Substitutions in a minibinder against bacterial chorismate mutase

The target is a bacterial chorismate mutase, the enzyme that converts chorismate to prephenate on the way to phenylalanine and tyrosine.

Its sequence is: MTVCRGIRGATIAEENTADGIYSATKELLDGLIEGNSIIEREVAAVYFTMTPDLNAVFPAAVARQAGWNNTALMGGTEIAVPGSLTKCIRILILLNTDKEPQELVNLYLRGTDALRRQGVESI

The starting design is an 84-residue minibinder: SLDEVLSRKKAKKLAKLILKVGKKLAKEDGGSLSKTKQVKKMYKARFERGKKITKRDIRLMARFAANAFEVDAKELFKEFKKAQ

Co-folded model of the target and the binder:
């Protein structure tokens, strides 16, 4: 039975530049797609967030340049909780799948594992 | 540098080593082997995606394995380096 499930990931852009944001986002998105065998027709939506110190380009451009022209993409700003990571990009993929949650792989790159330990990502 | 291109033979050898070390750590540290198939699929897709495999690709493959096996990524890198 196909249901909607979420796959999450996070990474760091080394610089607030279009190339820095794009390359970090592409690394993360490609890893999520390849690691979960995702095809576009399964995807309901992809959400991208960036911390406020990243604003040089829309990270959703990565999915459009990969040919995902029929997928809902949305970008947003991460809530600026004091002490949280800087230059952080997060991706949430909502997909229609028959896989169980334990078959899906979330991906935390470039030192973002701390997000899970802060409690927000582990729920 | 992370942009250094590796031969496909060396890259495949390193990928097999990451998998071996990752599985060992999962058994020793209370991780999980349930996603081994997903790790192998990700590696296969990475080798089929492009003509060149770089050190950056190896780093991503190691991070993916650590996430999937639920083991510490720093420890996986440490053991991977020792085993080379």
């Amino acid at each position: 039975m196909t249901v909607c499930r979420g796959i999450r990931g996070a990474t760091i852009a080394e610089e607030n530049t279009a190339d820095g944001i794009y390359s970090a986002t592409k690394e993360l998105l490609d890893g999520l797609i390849e690691g979960n065998s995702i095809i576009e027709r399964e995807v309901a939506a992809v959400y991208f967030t960036m911390t406020p110190d990243l604003n040089a380009v829309f990270p959703a451009a990565v999915a459009r340049q990969a040919g995902w022209n029929n997928t809902a993409l949305m970008g947003g700003t991460e809530i600026a909780v004091p002490g949280s990571l800087t230059k952080c990009i997060r991706i949430l993929i909502l997909l229609n799948t028959d896989k169980e949650p334990q078959e899906l792989v979330n991906l935390y790159l470039r030192g973002t594992d701390a997000l899970r330990r802060q409690g927000v990502e582990s729920i | 540098s992370l942009d250094e291109v590796l031969s496909r033979k060396k890259a495949k050898k390193l990928a097999k080593l990451i998998l071996k070390v990752g599985k060992k750590l999962a058994k020793e540290d209370g991780g999980s082997l349930s996603k081994t198939k997903q790790v192998k699929k990700m590696y296969k897709a990475r080798f089929e995606r492009g003509k060149k495999i770089t050190k950056r690709d190896i780093r991503l493959m190691a991070r993916f394995a650590a996430n999937a096996f639920e083991v510490d990524a720093k420890e996986l890198f440490k053991e991977f380096k020792k085993a080379q």

One side of the site is a target helix carrying the acidic residues E27, D30 and E34, along with G31 and G35, which have no side chains to cover the backbone. Next to it runs a stretch of loop and strand that presents the hydrophobic V105, L107 and L109, with Q102 and E103 at one end and R110 at the other. The binder meets this surface mainly with its second and third helices.

Each round makes one substitution in the incumbent, the best design so far, and is judged against it. All structures here are computed, and every gain, loss or tie is likewise an estimate, not a measurement.

Round 1 changes F to L at position 64, on the binder's third helix, where the ring rests against the target's G35, V105 and L107. The variant scores far below the starting design, which remains the incumbent. With leucine, the binder cannot be placed reliably on the target. Leucine is still hydrophobic, so the likely problem is shape: it may not span the space between the target's helix and strand as a flat ring does.

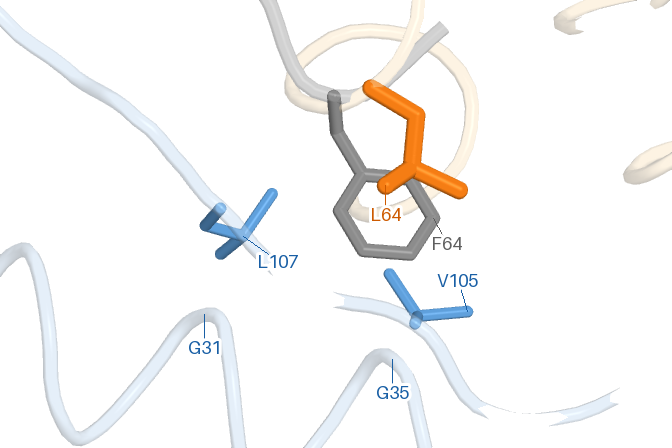
F to L at binder position 64, with the old side chain in gray, the new one in orange and the target's G31, G35, V105 and L107 in blue. Each close-up shows one of several predicted models, with close polar atoms joined by dashes; the text goes by what most predictions agree on, which may be fewer bonds.

Round 2 tries D to P at position 72, in a binder loop where the aspartate makes no consistent contact with the target. This is predicted to stabilize the complex greatly, and the variant becomes the incumbent. The proline also stays clear of the target, but the interface shifts elsewhere. The binder's R63 gains a salt bridge to the target's E27, and its N67 gains a hydrogen bond to the backbone of N106. Binder K35 moves its hydrogen bond from the backbone of L104 to that of Q102, R56 draws away from the target's R110, and L60 loosens from L109. Proline restricts the backbone and may help hold the neighboring helix in a useful position, though the contacts alone do not explain so large a gain.

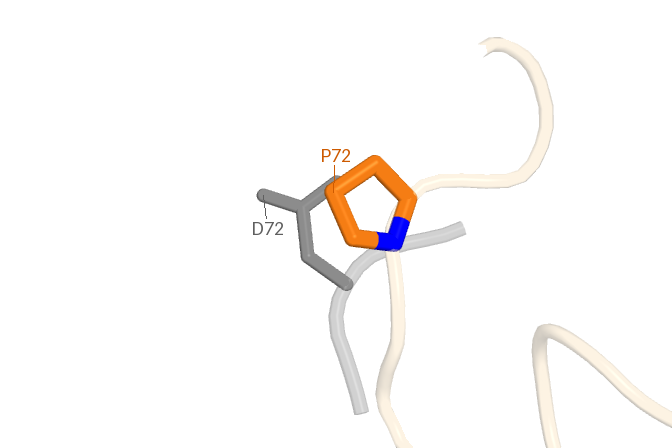
D to P at binder position 72, with no target residue near enough to be drawn.

In round 3 the substitution is Q to K at position 38, on the second helix. The glutamine hydrogen bonds to the backbone of the target's E103 and lies against E103 and V105. Lysine scores far below the incumbent, so Q38 stays. The variant has no dependable binding arrangement to inspect. Presumably a neutral amide fits this spot in a way that a longer, charged side chain cannot, even with a glutamate nearby.

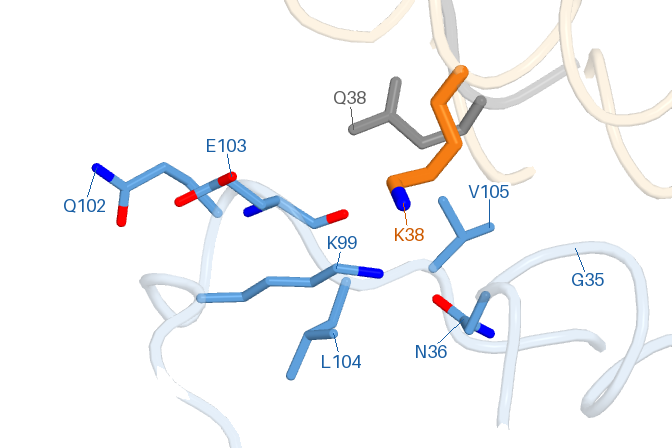
Q to K at binder position 38, among target residues including Q102, E103, L104 and V105.

Round 4 changes L to H at position 60, on the third helix, where the leucine only grazes the target's E27, G31 and L109. A large destabilization is predicted, and leucine is kept. The histidine variant does not settle convincingly on the target. Light contacts can understate a residue's role: a polar ring may be costly to bury here, or may disturb the binder's own packing.

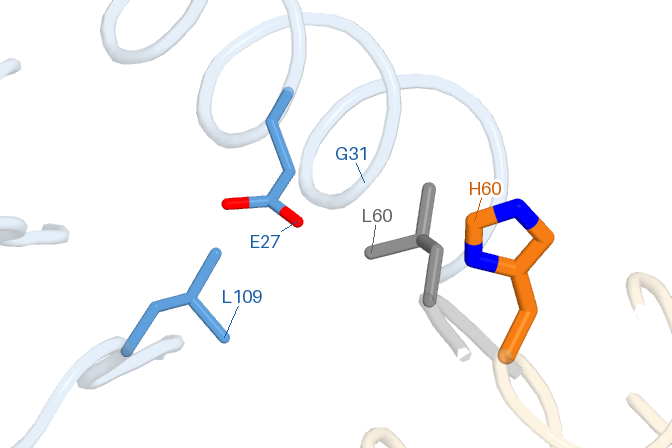
L to H at binder position 60, beside the target's E27, G31 and L109.

Round 5 makes the change F to I at position 64, replacing the ring that lies on the target's G35, V105 and L107. The result falls far below the incumbent and is set aside. As with leucine, the binder's placement becomes uncertain. Isoleucine is shorter than phenylalanine and branches close to the backbone, so it probably cannot cover the same surface.

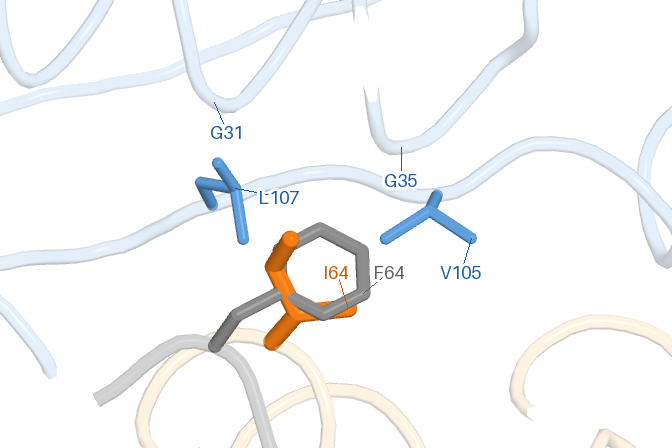
F to I at binder position 64, with the target's G31, G35, V105 and L107.

Round 6 tests R to H at position 59. This third-helix arginine forms a salt bridge with the target's E27 but also sits near the positive charge of its R110. Histidine scores below the incumbent, and R59 is retained. The new side chain has no lasting contact with the target, and the binder's R63 loses its own bridge to E27, although K35 and L60 pick up some packing. The pairing with E27 seems to be worth more than relief from the repulsion with R110.

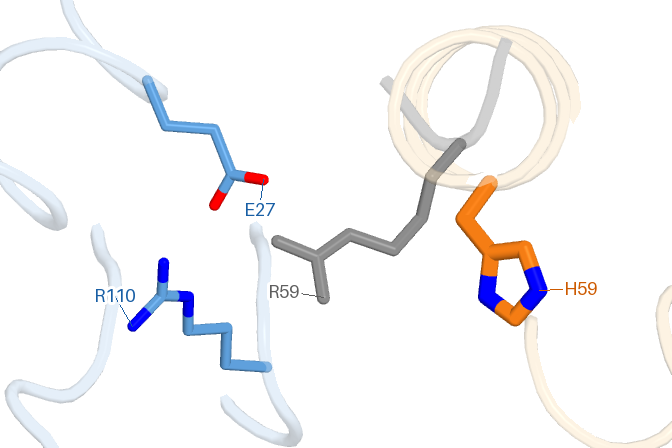
R to H at binder position 59, near the target's E27 and R110.

Round 7 brings R to Y at position 46, on the second helix, where arginine both lies against the target's E34 and forms a salt bridge with it. The substitution is predicted to destabilize the complex severely and is dropped. Tyrosine still rests on E34 but offers no opposite charge. The binder's R59 also loses its bridge to E27, and N67 its hydrogen bond to the N106 backbone. It appears that packing alone is not enough at this position.

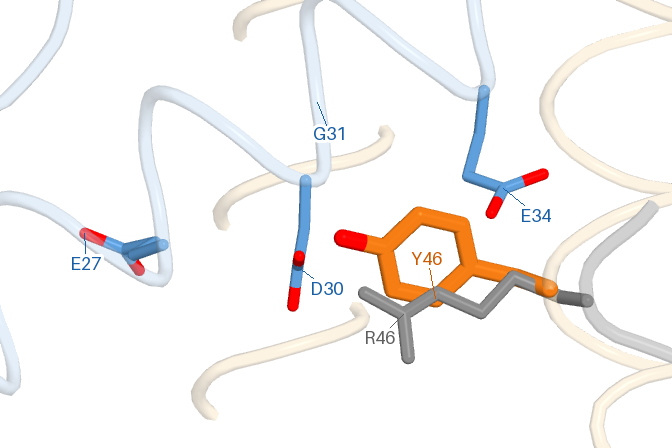
R to Y at binder position 46, facing the target's E27, D30, G31 and E34.

Round 8 tries F to W at position 64, where the phenyl ring contacts the target's G35, V105 and L107. Tryptophan scores far below the incumbent, which stands. No trustworthy model of the bound state emerges. Being aromatic is evidently insufficient, and the larger double ring may not fit so close to the target's helix backbone.

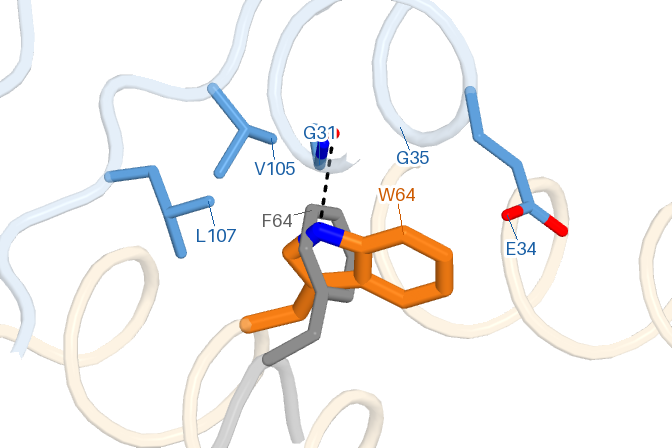
F to W at binder position 64, with the target's G31, E34, G35, V105 and L107.

Round 9 changes G to H at position 50, in the loop after the second helix, where glycine has no regular contact with the target. The substitution is predicted to stabilize the complex, and it joins P72 in the new incumbent. Histidine just reaches the target's E34, and the binder's R49 now settles against that glutamate too. The benefit may come from enclosing E34 more fully, from stiffening the loop by removing a glycine, or from both.

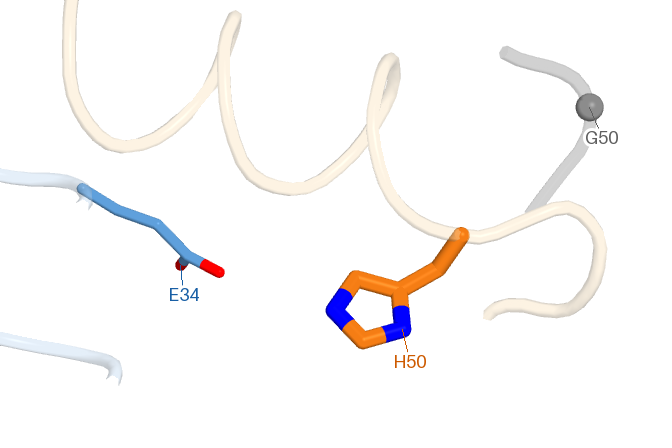
G to H at binder position 50, near the target's E34, with the old binder laid onto the new pose.

In round 10 the change is R to Q at position 46, replacing the arginine that leans on the target's E34 and pairs with its charge. The variant scores far below the incumbent and is not carried forward. Glutamine only brushes E34, while the binder's K35 comes off V105 and its L60 shifts from E27 to G31. Tyrosine and glutamate differ greatly in shape but are both neutral, which points to the lost salt bridge as the common cause.

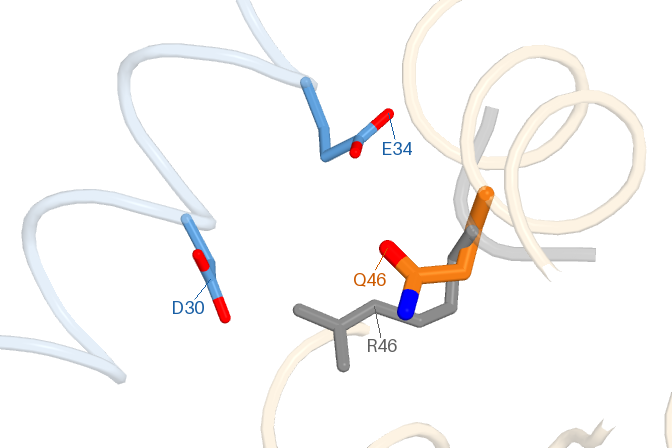
R to Q at binder position 46, beside the target's D30 and E34.

Round 11 repeats F to L at position 64, now with P72 and H50 in place and the ring still on the target's G35, V105 and L107. It is again predicted to destabilize the complex strongly, so phenylalanine stays. The bound position is once more ill defined, suggesting that the two loop substitutions cannot make up for the ring's fit.

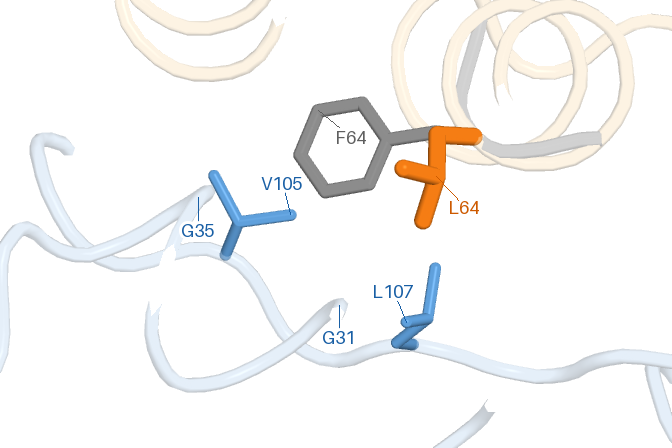
F to L at binder position 64, with the variant laid onto the earlier design's pose beside the target's G31, G35, V105 and L107.

Round 12 reverses a charge with R to E at position 63, on the third helix. The arginine bridges to the target's E27 while lying close to its R110. Glutamate scores above the incumbent and is carried forward with P72 and H50. It lies against the target's L109 and hydrogen bonds to the backbone of R110. Elsewhere the binder's L60 regains its packing on L109, and K35 its hydrogen bond to the L104 backbone. Against that, K35 leaves V105, N67 loses its bond to N106, and R56 moves back near R110.

Position 63 seems better used facing R110, where a negative charge replaces a repulsive positive one and can accept a backbone hydrogen bond. Giving up the bridge to E27 is probably affordable because the binder's R59 still supplies one, whereas round 6 removed both.

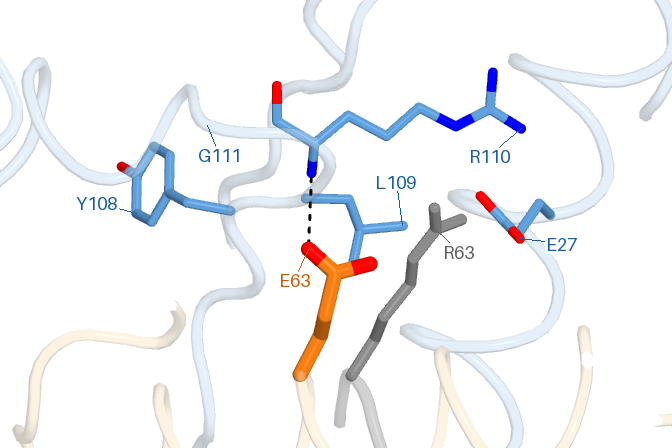
R to E at binder position 63, with the target's E27, Y108, L109, R110 and G111.

Round 13 tests R to H at position 49, at the end of the second helix, where arginine rests against the target's E34. The two designs score about level, and the incumbent stays. Histidine makes only glancing contact with E34, so close packing from this position probably adds little.

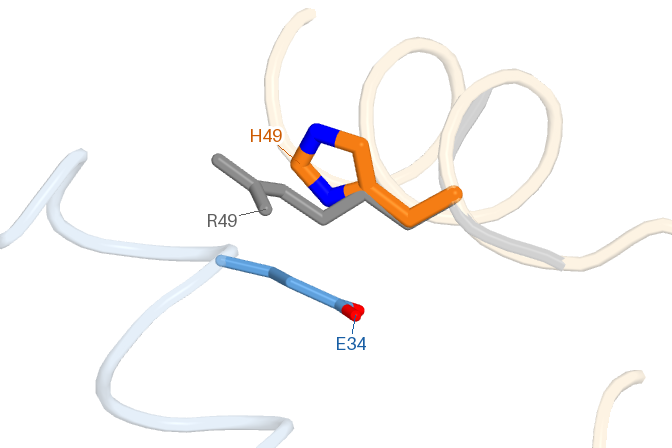
R to H at binder position 49, next to the target's E34.

Round 14 makes the change F to S at position 64, exchanging the ring on the target's G35, V105 and L107 for a small polar group. This is predicted to destabilize the complex, and F64 remains. Serine hardly reaches L107, and the binder's Q38 loses its hydrogen bond to the E103 backbone. Meanwhile the binder's M42 gains packing on G31 and L107, and R46 on E34. Serine may leave room for methionine to cover part of the vacated surface, which could explain a milder loss than with leucine, isoleucine or tryptophan. Those were tried without E63, however, so the comparison is indirect.

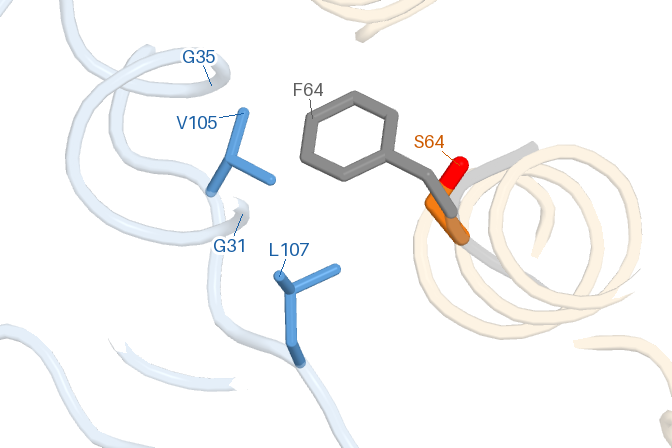
F to S at binder position 64, with the target's G31, G35, V105 and L107.

Round 15 changes R to N at position 49, again replacing the arginine that lies on the target's E34. Predicted stability is essentially unchanged, so arginine is kept. Asparagine hydrogen bonds to E34, but the binder's H50 loses its hydrogen bond to the same residue. One interaction seems simply to replace the other.

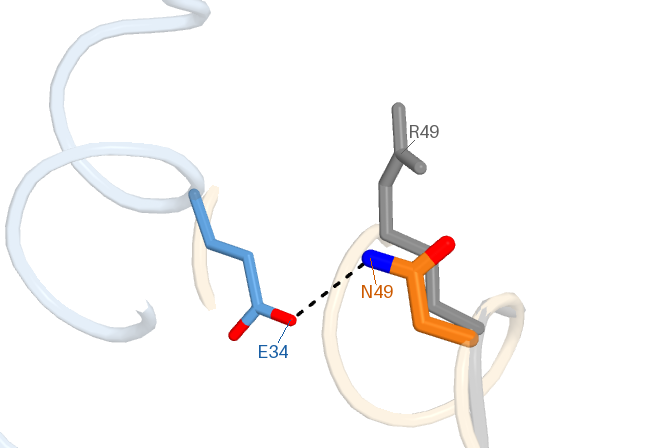
R to N at binder position 49, next to the target's E34.

Round 16 tries R to K at position 49, preserving the charge of the side chain that contacts the target's E34. The variant scores about the same as the incumbent and does not displace it. Lysine forms salt bridges with the target's D30 and E34, so the contacts look better than the outcome. Such pairs may add little if they remain exposed to water, and the position appears tolerant of quite different polar residues.

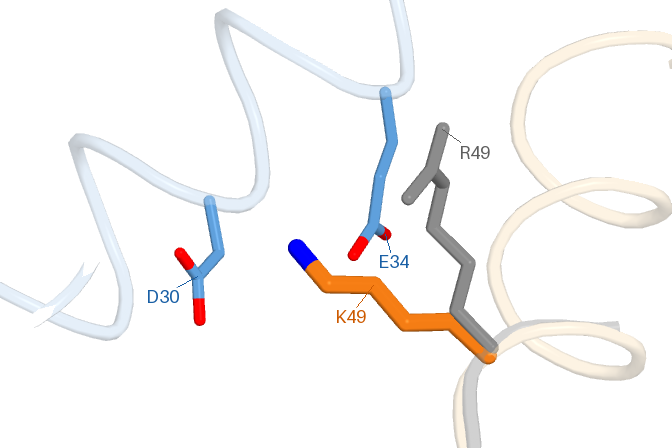
R to K at binder position 49, with the target's D30 and E34.

Round 17 changes E to Q at position 70, in the loop after the third helix, where glutamate lightly touches the target's R116. The predicted effect is neutral, and E70 stays. Glutamine has no persistent target contact, which suggests that this peripheral charge contributes little.

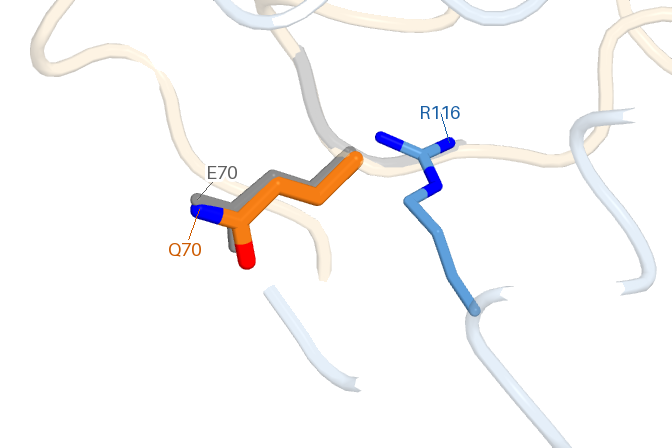
E to Q at binder position 70, near the target's R116.

The best design overall is the incumbent from round 12, which combines G to H at position 50, R to E at position 63 and D to P at position 72. It scores far above the starting design, and its interface is predicted with confidence.

Its sequence is: SLDEVLSRKKAKKLAKLILKVGKKLAKEDGGSLSKTKQVKKMYKARFERHKKITKRDIRLMAEFAANAFEVPAKELFKEFKKAQ

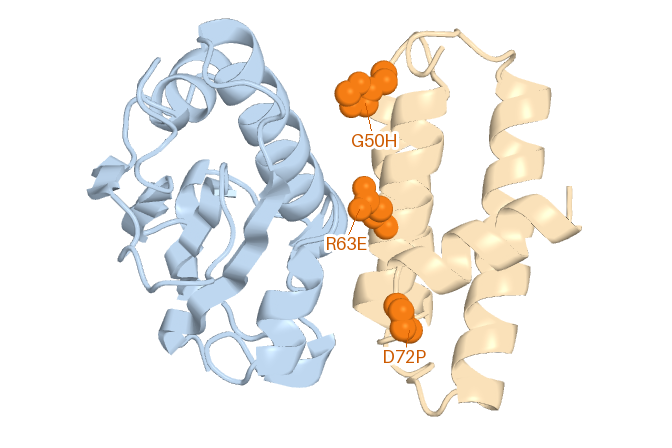
The whole final complex, with the target in pale blue, the binder in pale orange and the side chains that differ from the start as orange spheres.

Against this target, the predictions favor a binder with phenylalanine at position 64, fitted against the target's G35, V105 and L107, and with leucine at 60 beside L109. Along the target's acidic helix they favor arginine at 46 for E34 and at 59 for E27. Toward the target's R110 the preference reverses, to glutamate at 63, and at the other end of the site it is for glutamine at 38, bonded to the E103 backbone. Histidine at 50 and proline at 72 are favored in the binder's loops, the proline without any direct contact. The binder's K35, M42, A45 and N67 also line the modelled interface, but their preferences are untested.

The changes to avoid, on these predictions, are smaller or bulkier side chains at 64, loss of the positive charge at 46 or 59, histidine at 60 and lysine at 38. Positions 49 and 70 accept the polar replacements tried, with no predicted benefit or cost.